# Fitting a helical minibinder to an ABM domain

A glycine lies in a helix on the surface of this target, leaving an opening where most residues would put a side chain. The protein is an ABM domain-containing protein from a candidate division KSB1 bacterium, and its partner here is an 88-residue minibinder.

Target sequence: MTILKLTVFIKPQKRTEFLQAMQSLILAAPPELGCLERAVYQRIDDENAYCCVQIWESQEKMAAHVNTDRFKALLGAIQVLGEKNELSQSVLYPLKAKAEIRP

Starting binder: MSEEELEEKKKELKESAEYYYKRAYDGYKIYLNIKLKNGLITEEELKERLKSFRRELKDVFIEKFKKKGYELGLSEEILKEEEKEVIQ

A model of the two together, with the target as the first chain:
Amino acid sequence: MTILKLTVFIKPQKRTEFLQAMQSLILAAPPELGCLERAVYQRIDDENAYCCVQIWESQEKMAAHVNTDRFKALLGAIQVLGEKNELSQSVLYPLKAKAEIRP
Amino acid sequence: MSEEELEEKKKELKESAEYYYKRAYDGYKIYLNIKLKNGLITEEELKERLKSFRRELKDVFIEKFKKKGYELGLSEEILKEEEKEVIQ
């Protein structure tokens, strides 16, 4: 499993447009083959800080997604709606529960 | 660093920078066309926003350009000269 993570610190005056963009470009987008999860989170301690997360079954499926017009539109939108942003990817391996790790 | 290695790194910096600039601009244009199709903006507003975005993109671009240049080991003097060539 692979995670695609986008953190964004928004311009406060652009919040309404940012939320509309997240809805249209991520949350309401049609299902894509290999996308296991997609969500947008807001930090509790900073109303202007958001984290957009997508979980993909493979890096190949995620790589195909990042070349789509919808993903390009997402990155273009956040350049105007945000003060700063960061895009990263990671491979995810589930950890055992703490009780199982420390028998 | 050899002069050949320096020129190769300058070329890599320029190609990376042009890729970032084009990708950001094309992406925003796609985003605005989605809003146009959904009736959220007019064609005139699309044109105005693209013009504004091109101006705003320079600040973001400069930061990413410097970051890539430092990763390649280029001096600040070289980055200032290369920045002027790319951003024009």

Every structure and outcome below is a model's prediction, and no binding was measured. Each design is compared with the running best, and its substitutions are carried forward only if it improves on it.

## R49E

What happens when a charge on the binder's second helix is reversed? R49E is predicted to impair binding. Arg49 forms a salt bridge with the target's Glu17, and with glutamate there the model finds no reliable binding arrangement. Repulsion between the acids is the likely cause.

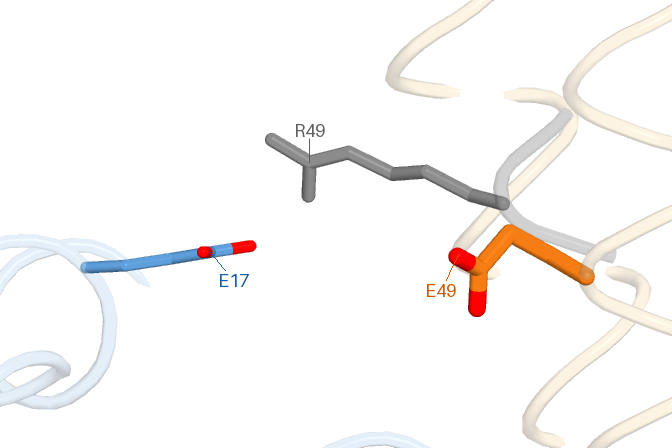
R49E beside Glu17, with the old side chain gray, the new one orange and target residues blue. Here and below, any dashes link polar atoms that lie close in one sampled model; some don't hold up in repeat predictions, and the text doesn't count them.

## K64M

Does methionine suit a lysine's place further along that helix? K64M is predicted to improve binding and joins the running best. Neither side chain touches the target consistently, while Leu57 takes over from Phe53 against the target's Gln79. The contacts offer no clear explanation.

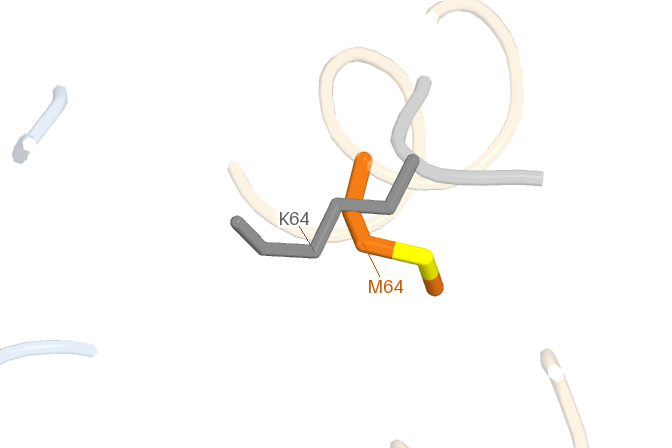
K64M, with no target residue close enough to draw.

## Y31W and E56M

How does a more hydrophobic residue on each helix fare? With Y31W and E56M, the predicted effect is strongly negative, and no dependable pose emerges. Tyr31 had hydrogen-bonded to the target's Glu17 and nestled against Ala21, Leu25, Ala73 and Ala77, while Glu56 touched Val80. Tryptophan may be too bulky for that pocket, though either substitution could be responsible.

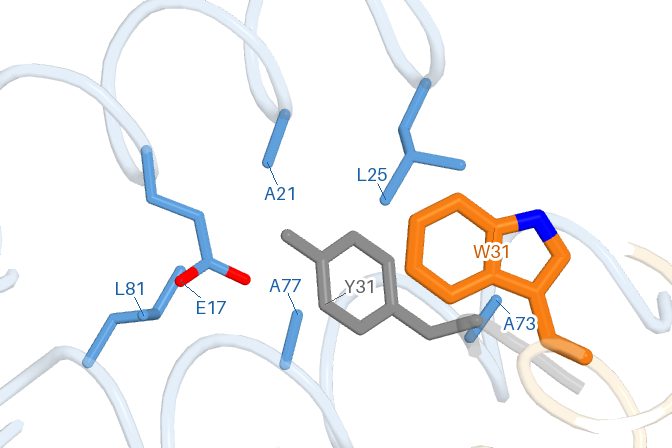
Y31W laid onto the earlier pose, among Glu17, Ala21, Leu25, Ala73, Ala77 and Leu81.

## L57S and E71Q

What about serine and glutamine on the second helix? L57S with E71Q is expected to enhance affinity greatly, and both are kept. Ser57 lies against the target's Gln79 as leucine did, and position 71 still makes no lasting contact. Ala24 and Phe53 now reach Gln79, and Glu56 gains a backbone hydrogen bond to the target's Lys11. A smaller residue at 57 may let the helices settle closer, but its share cannot be separated.

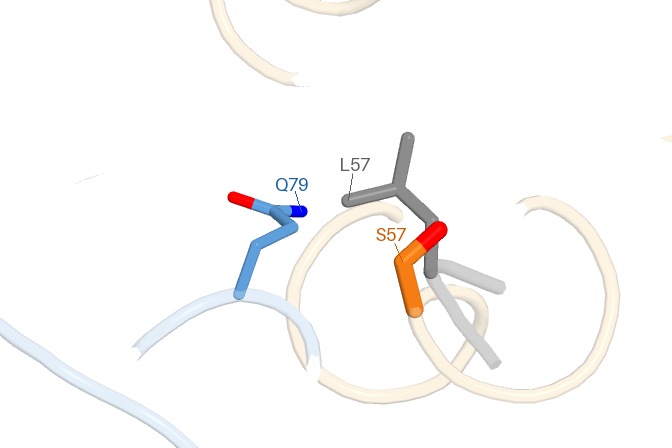
L57S next to Gln79.

## G27T and Y28I

Can neighbors on the first helix take branched side chains? G27T with Y28I is predicted to bind far worse. Gly27 had grazed the target's Lys72, Ala73 and Gly76, and Tyr28 had covered Gly76 and Val80; the variant cannot be placed with confidence. Isoleucine probably covers the glycine less well than a flat ring, and threonine may contribute too.

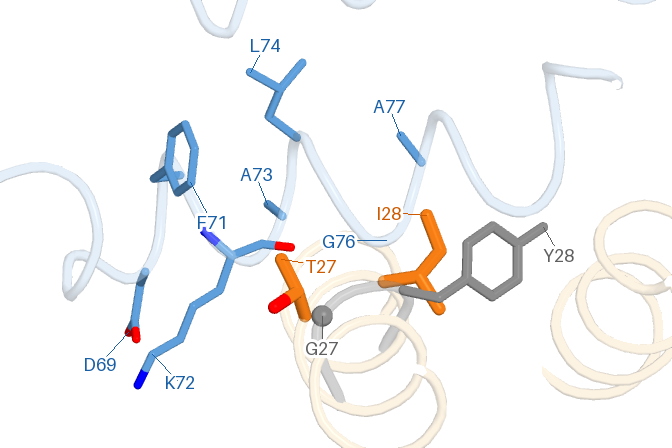
G27T and Y28I laid onto the earlier pose, near Lys72, Ala73, Gly76 and Ala77.

## A24V and F53W

What does extra bulk on both helices do? A24V with F53W is expected to reduce affinity. Val24 keeps alanine's contact with the target's Gln79, but Trp53 only brushes Val80, where phenylalanine sat against both. Glu56 also loses a salt bridge to the target's Lys14. The larger ring may fit poorly.

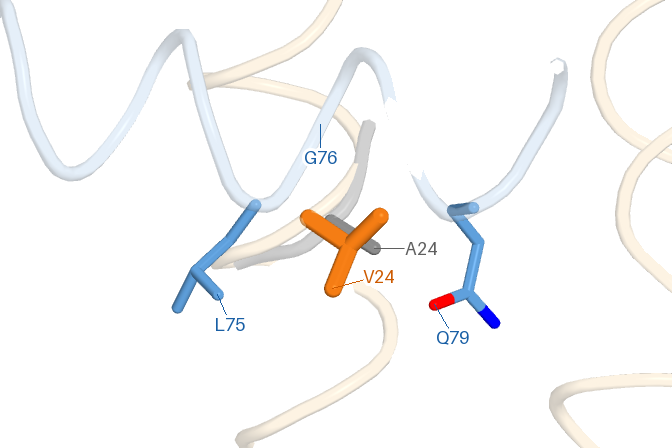
A24V near Leu75, Gly76 and Gln79.

## K35R

Is arginine interchangeable with this first-helix lysine? K35R is predicted to leave binding about the same. Arg35 preserves the salt bridge to the target's Glu17 and adds a hydrogen bond to Gln20, but the binder's Arg49 ends up near the target's like-charged Lys14, perhaps offsetting any gain.

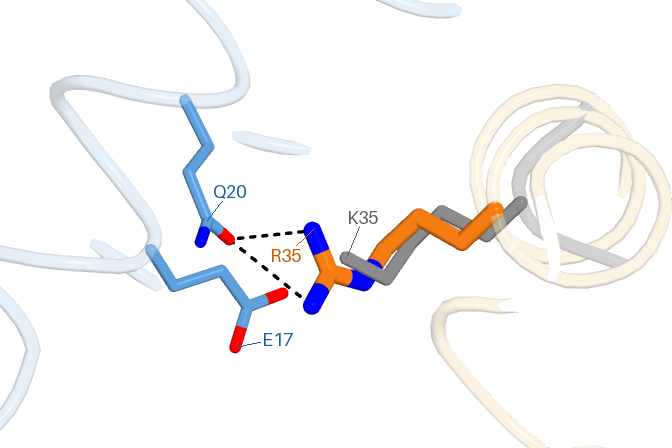
K35R with Glu17 and Gln20.

## K35D and D59E

And an acid there, paired with a longer acid on the second helix? K35D with D59E is predicted to bind worse. Asp35 gives up the salt bridge to the target's Glu17, and Tyr31 loses its hydrogen bond to that residue. Position 59, formerly skimming the target's Glu83, now pairs with Lys11, which apparently cannot make up for those losses.

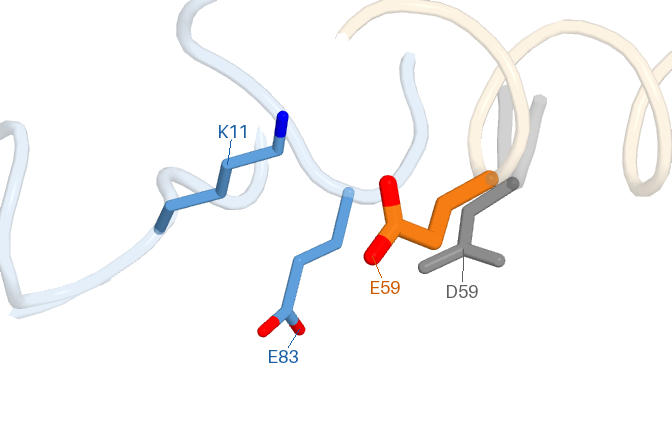
D59E with Lys11 and Glu83.

## V60S and F61I

How do smaller residues midway along the second helix fare? The predicted effect of V60S and F61I is positive, and both enter the running best. Val60 simply rested on the target's Gln79 and Glu83. Ser60 hydrogen-bonds to Gln79 and Asn85, and its backbone bonds to that of Glu83. Ile61, like phenylalanine, hardly reaches Gln79. A hydroxyl suiting this polar strand edge is the likelier explanation, although serine is not tested alone.

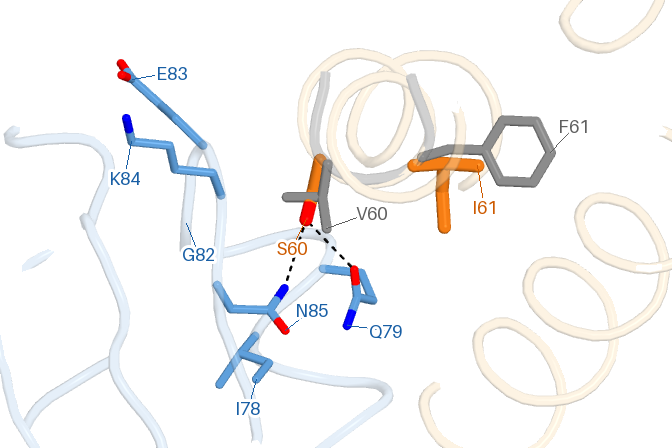
V60S and F61I near Gln79, Glu83, Lys84 and Asn85.

## Y28M and E56R

What follows from a flexible side chain on the first helix and a charge reversal on the second? Y28M with E56R is predicted to impair binding severely, leaving no trustworthy pose. Tyr28 had spanned the target's Gly76, Ala77 and Val80, and Glu56 had paired with Lys14. Losing the ring and placing arginine near lysines are both plausible causes.

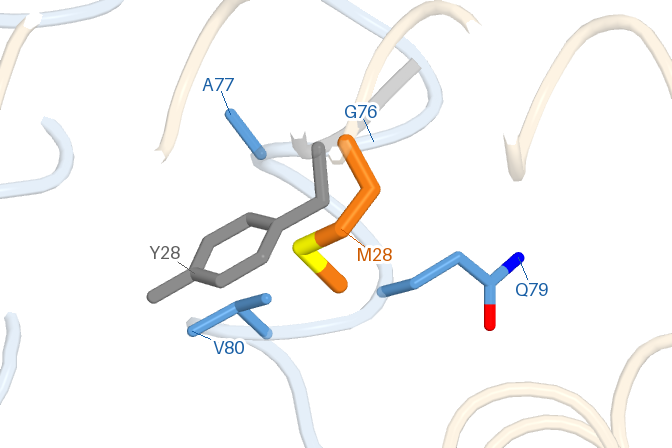
Y28M laid over Gly76, Ala77, Gln79 and Val80.

## G27H and S60T

Is there room for histidine and threonine? G27H with S60T makes little predicted difference. His27 leans on the target's Lys72 and Leu75, so glycine is not essential here. Thr60 retains hydrogen bonds to Gln79 and the Glu83 backbone, though not to Asn85.

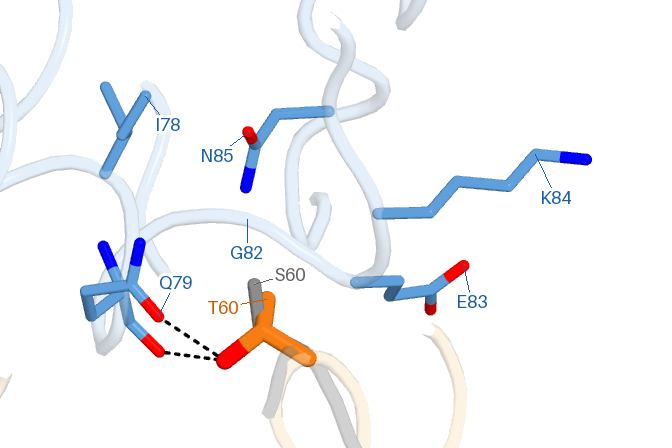
S60T near Gln79, Glu83 and Asn85.

## Y31D and M64A

What if a side chain on each helix is shortened? Y31D with M64A is expected to reduce affinity sharply. Of tyrosine's partners on the target, Asp31 keeps only Ala73, and its charge is ill suited to a nonpolar pocket beside Glu17. Ala64 gives up just a glancing contact with Asn85, so position 31 is the stronger suspect.

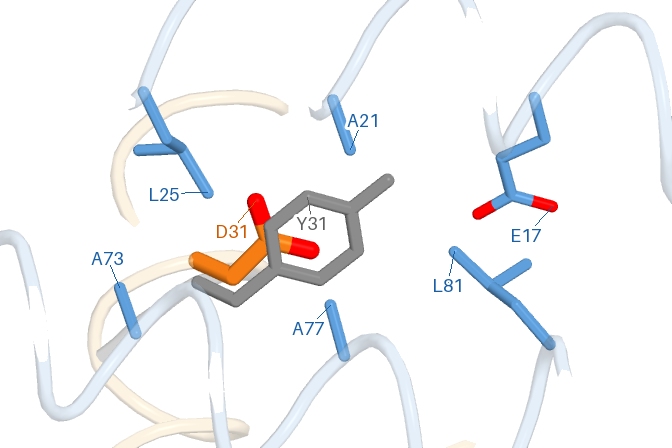
Y31D among Glu17, Ala21, Leu25, Ala73, Ala77 and Leu81.

## E56Q and D59E

Does it matter if one second-helix acid is neutralized and another lengthened? With E56Q and D59E, predicted binding is essentially unchanged. Gln56 loses the salt bridge to the target's Lys14 but keeps the Lys11 backbone bond and the Val80 contact. Glu59 sits against the like-charged Glu83. Its tolerance here hints that K35D caused the earlier setback.

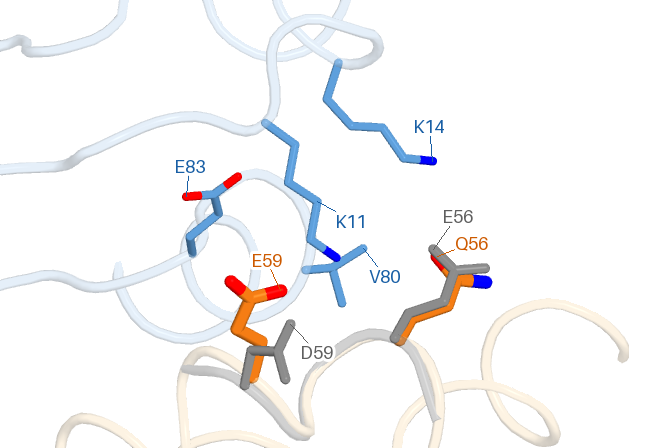
E56Q and D59E with Lys11, Lys14, Val80 and Glu83.

## G27S and E63Q

How do modest polar substitutions on both helices fare? G27S with E63Q is predicted to bind about as well as the running best. Ser27 stays as marginal a contact as glycine. Gln63 still rests on the target's Lys84 and gains a hydrogen bond to the Asn85 backbone, while Ser60 loses its backbone bond to Glu83, possibly an even trade.

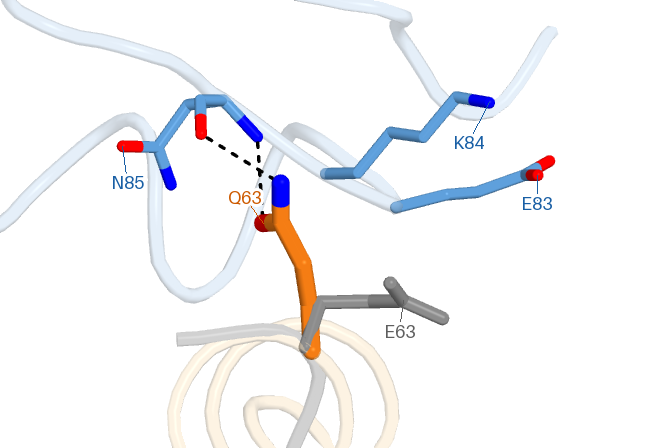
E63Q beside Glu83, Lys84 and Asn85.

## E56D and M64Q

What about a shorter acid and a new amide on the second helix? The predicted effect of E56D and M64Q is neutral. Asp56 keeps the target's Lys11 and Val80 but no longer pairs with Lys14. Gln64 hydrogen-bonds to Asn85, which methionine scarcely touched, with no net benefit.

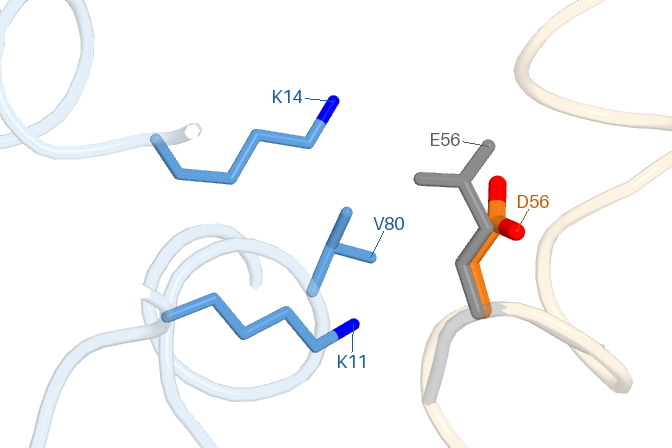
E56D with Lys11, Lys14 and Val80.

## E56A

What happens when position 56 is trimmed to a methyl group? E56A is expected to leave affinity much as it was. Alanine keeps the backbone bond to the target's Lys11 and the Val80 contact. This lone substitution suggests that the Lys14 salt bridge is dispensable.

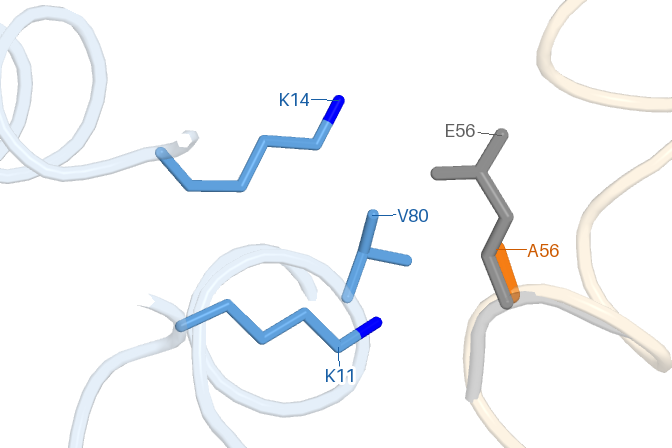
E56A with Lys11, Lys14 and Val80.

## M64S

Can serine stand in for the methionine? M64S has no appreciable predicted effect, and only a faint contact with the target's Asn85 disappears. The earlier gain at this position may therefore have come from removing lysine.

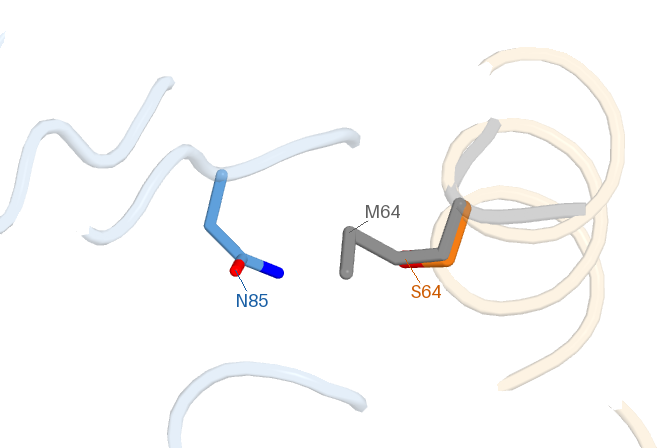
M64S near Asn85.

## Y31S and I61V

How does a smaller residue on each helix perform? Y31S with I61V is predicted to bind much worse. Ser31 touches only the target's Ala73, its hydroxyl apparently too short of reach for Glu17. Val61 loses a minor contact with Gln79, and Ser60 its hydrogen bond there. The vacated tyrosine pocket probably matters most.

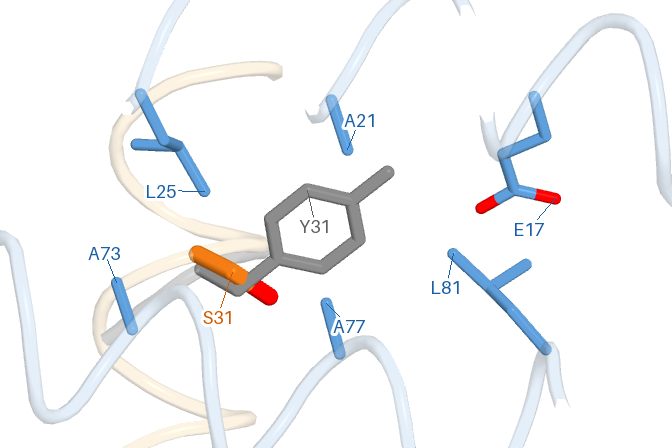
Y31S among Glu17, Ala21, Leu25, Ala73, Ala77 and Leu81.

## Y31I and E63R

What do isoleucine on the first helix and arginine on the second bring? For Y31I with E63R, the predicted effect is heavily negative. Ile31 lies against the target's Glu17, Gln20 and Ala21, without tyrosine's hydrogen bond, and Arg63 trades Lys84 for the Glu83 backbone. The binder shifts, pulling Tyr28 off Gly76, Ala77 and Val80. Hydrophobicity alone seems insufficient at 31, though arginine may share responsibility.

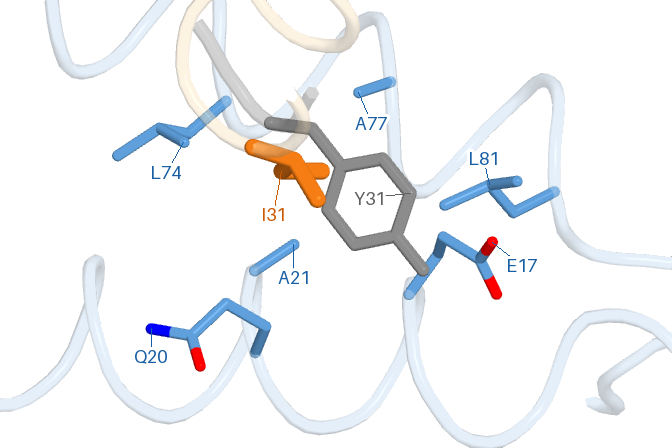
Y31I near Glu17, Gln20, Ala21 and Ala77, with the old binder laid onto the new pose.

## What this target wants

The best design overall carries L57S, V60S, F61I, K64M and E71Q. It is predicted to bind far better than the starting design, with a confidently modelled interface.

Final binder: MSEEELEEKKKELKESAEYYYKRAYDGYKIYLNIKLKNGLITEEELKERLKSFRRESKDSIIEMFKKKGYQLGLSEEILKEEEKEVIQ

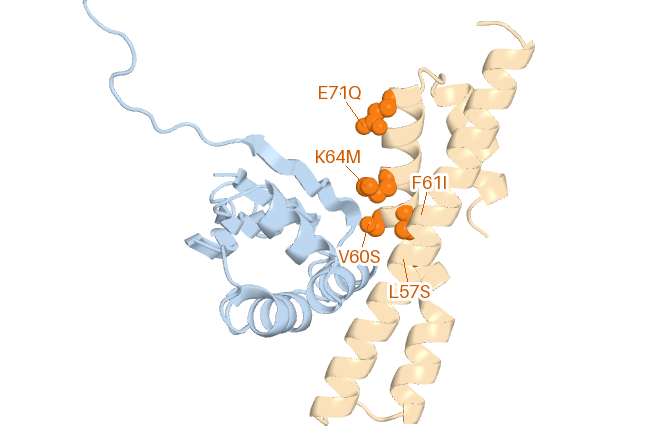
The final complex, with the target pale blue, the binder pale orange and side chains that differ from the start as orange spheres.

The predictions favor two tyrosines on the binder's first helix. Tyr31 fills the pocket formed by the target's Ala21, Leu25, Ala73 and Ala77 while bonding to Glu17, and Tyr28 covers Gly76, Ala77 and Val80. Every design replacing either fares far worse, though each also carries another substitution. Alongside them, the binder's Ile30 lies against the target's Asp69, Lys72 and Ala73, and its Phe53 against Gln79 and Val80.

The models also favor positive charges at binder positions 35 and 49, facing the target's Glu17, and small polar residues at 57 and 60, beside Gln79 and the adjoining strand. Positions 27, 56 and 64 accept several side chains, and extra hydrogen bonds at the margins bring no clear predicted gain. They argue against acids near Glu17, replacing either tyrosine, lysine at 64 and, more tentatively, tryptophan at 53.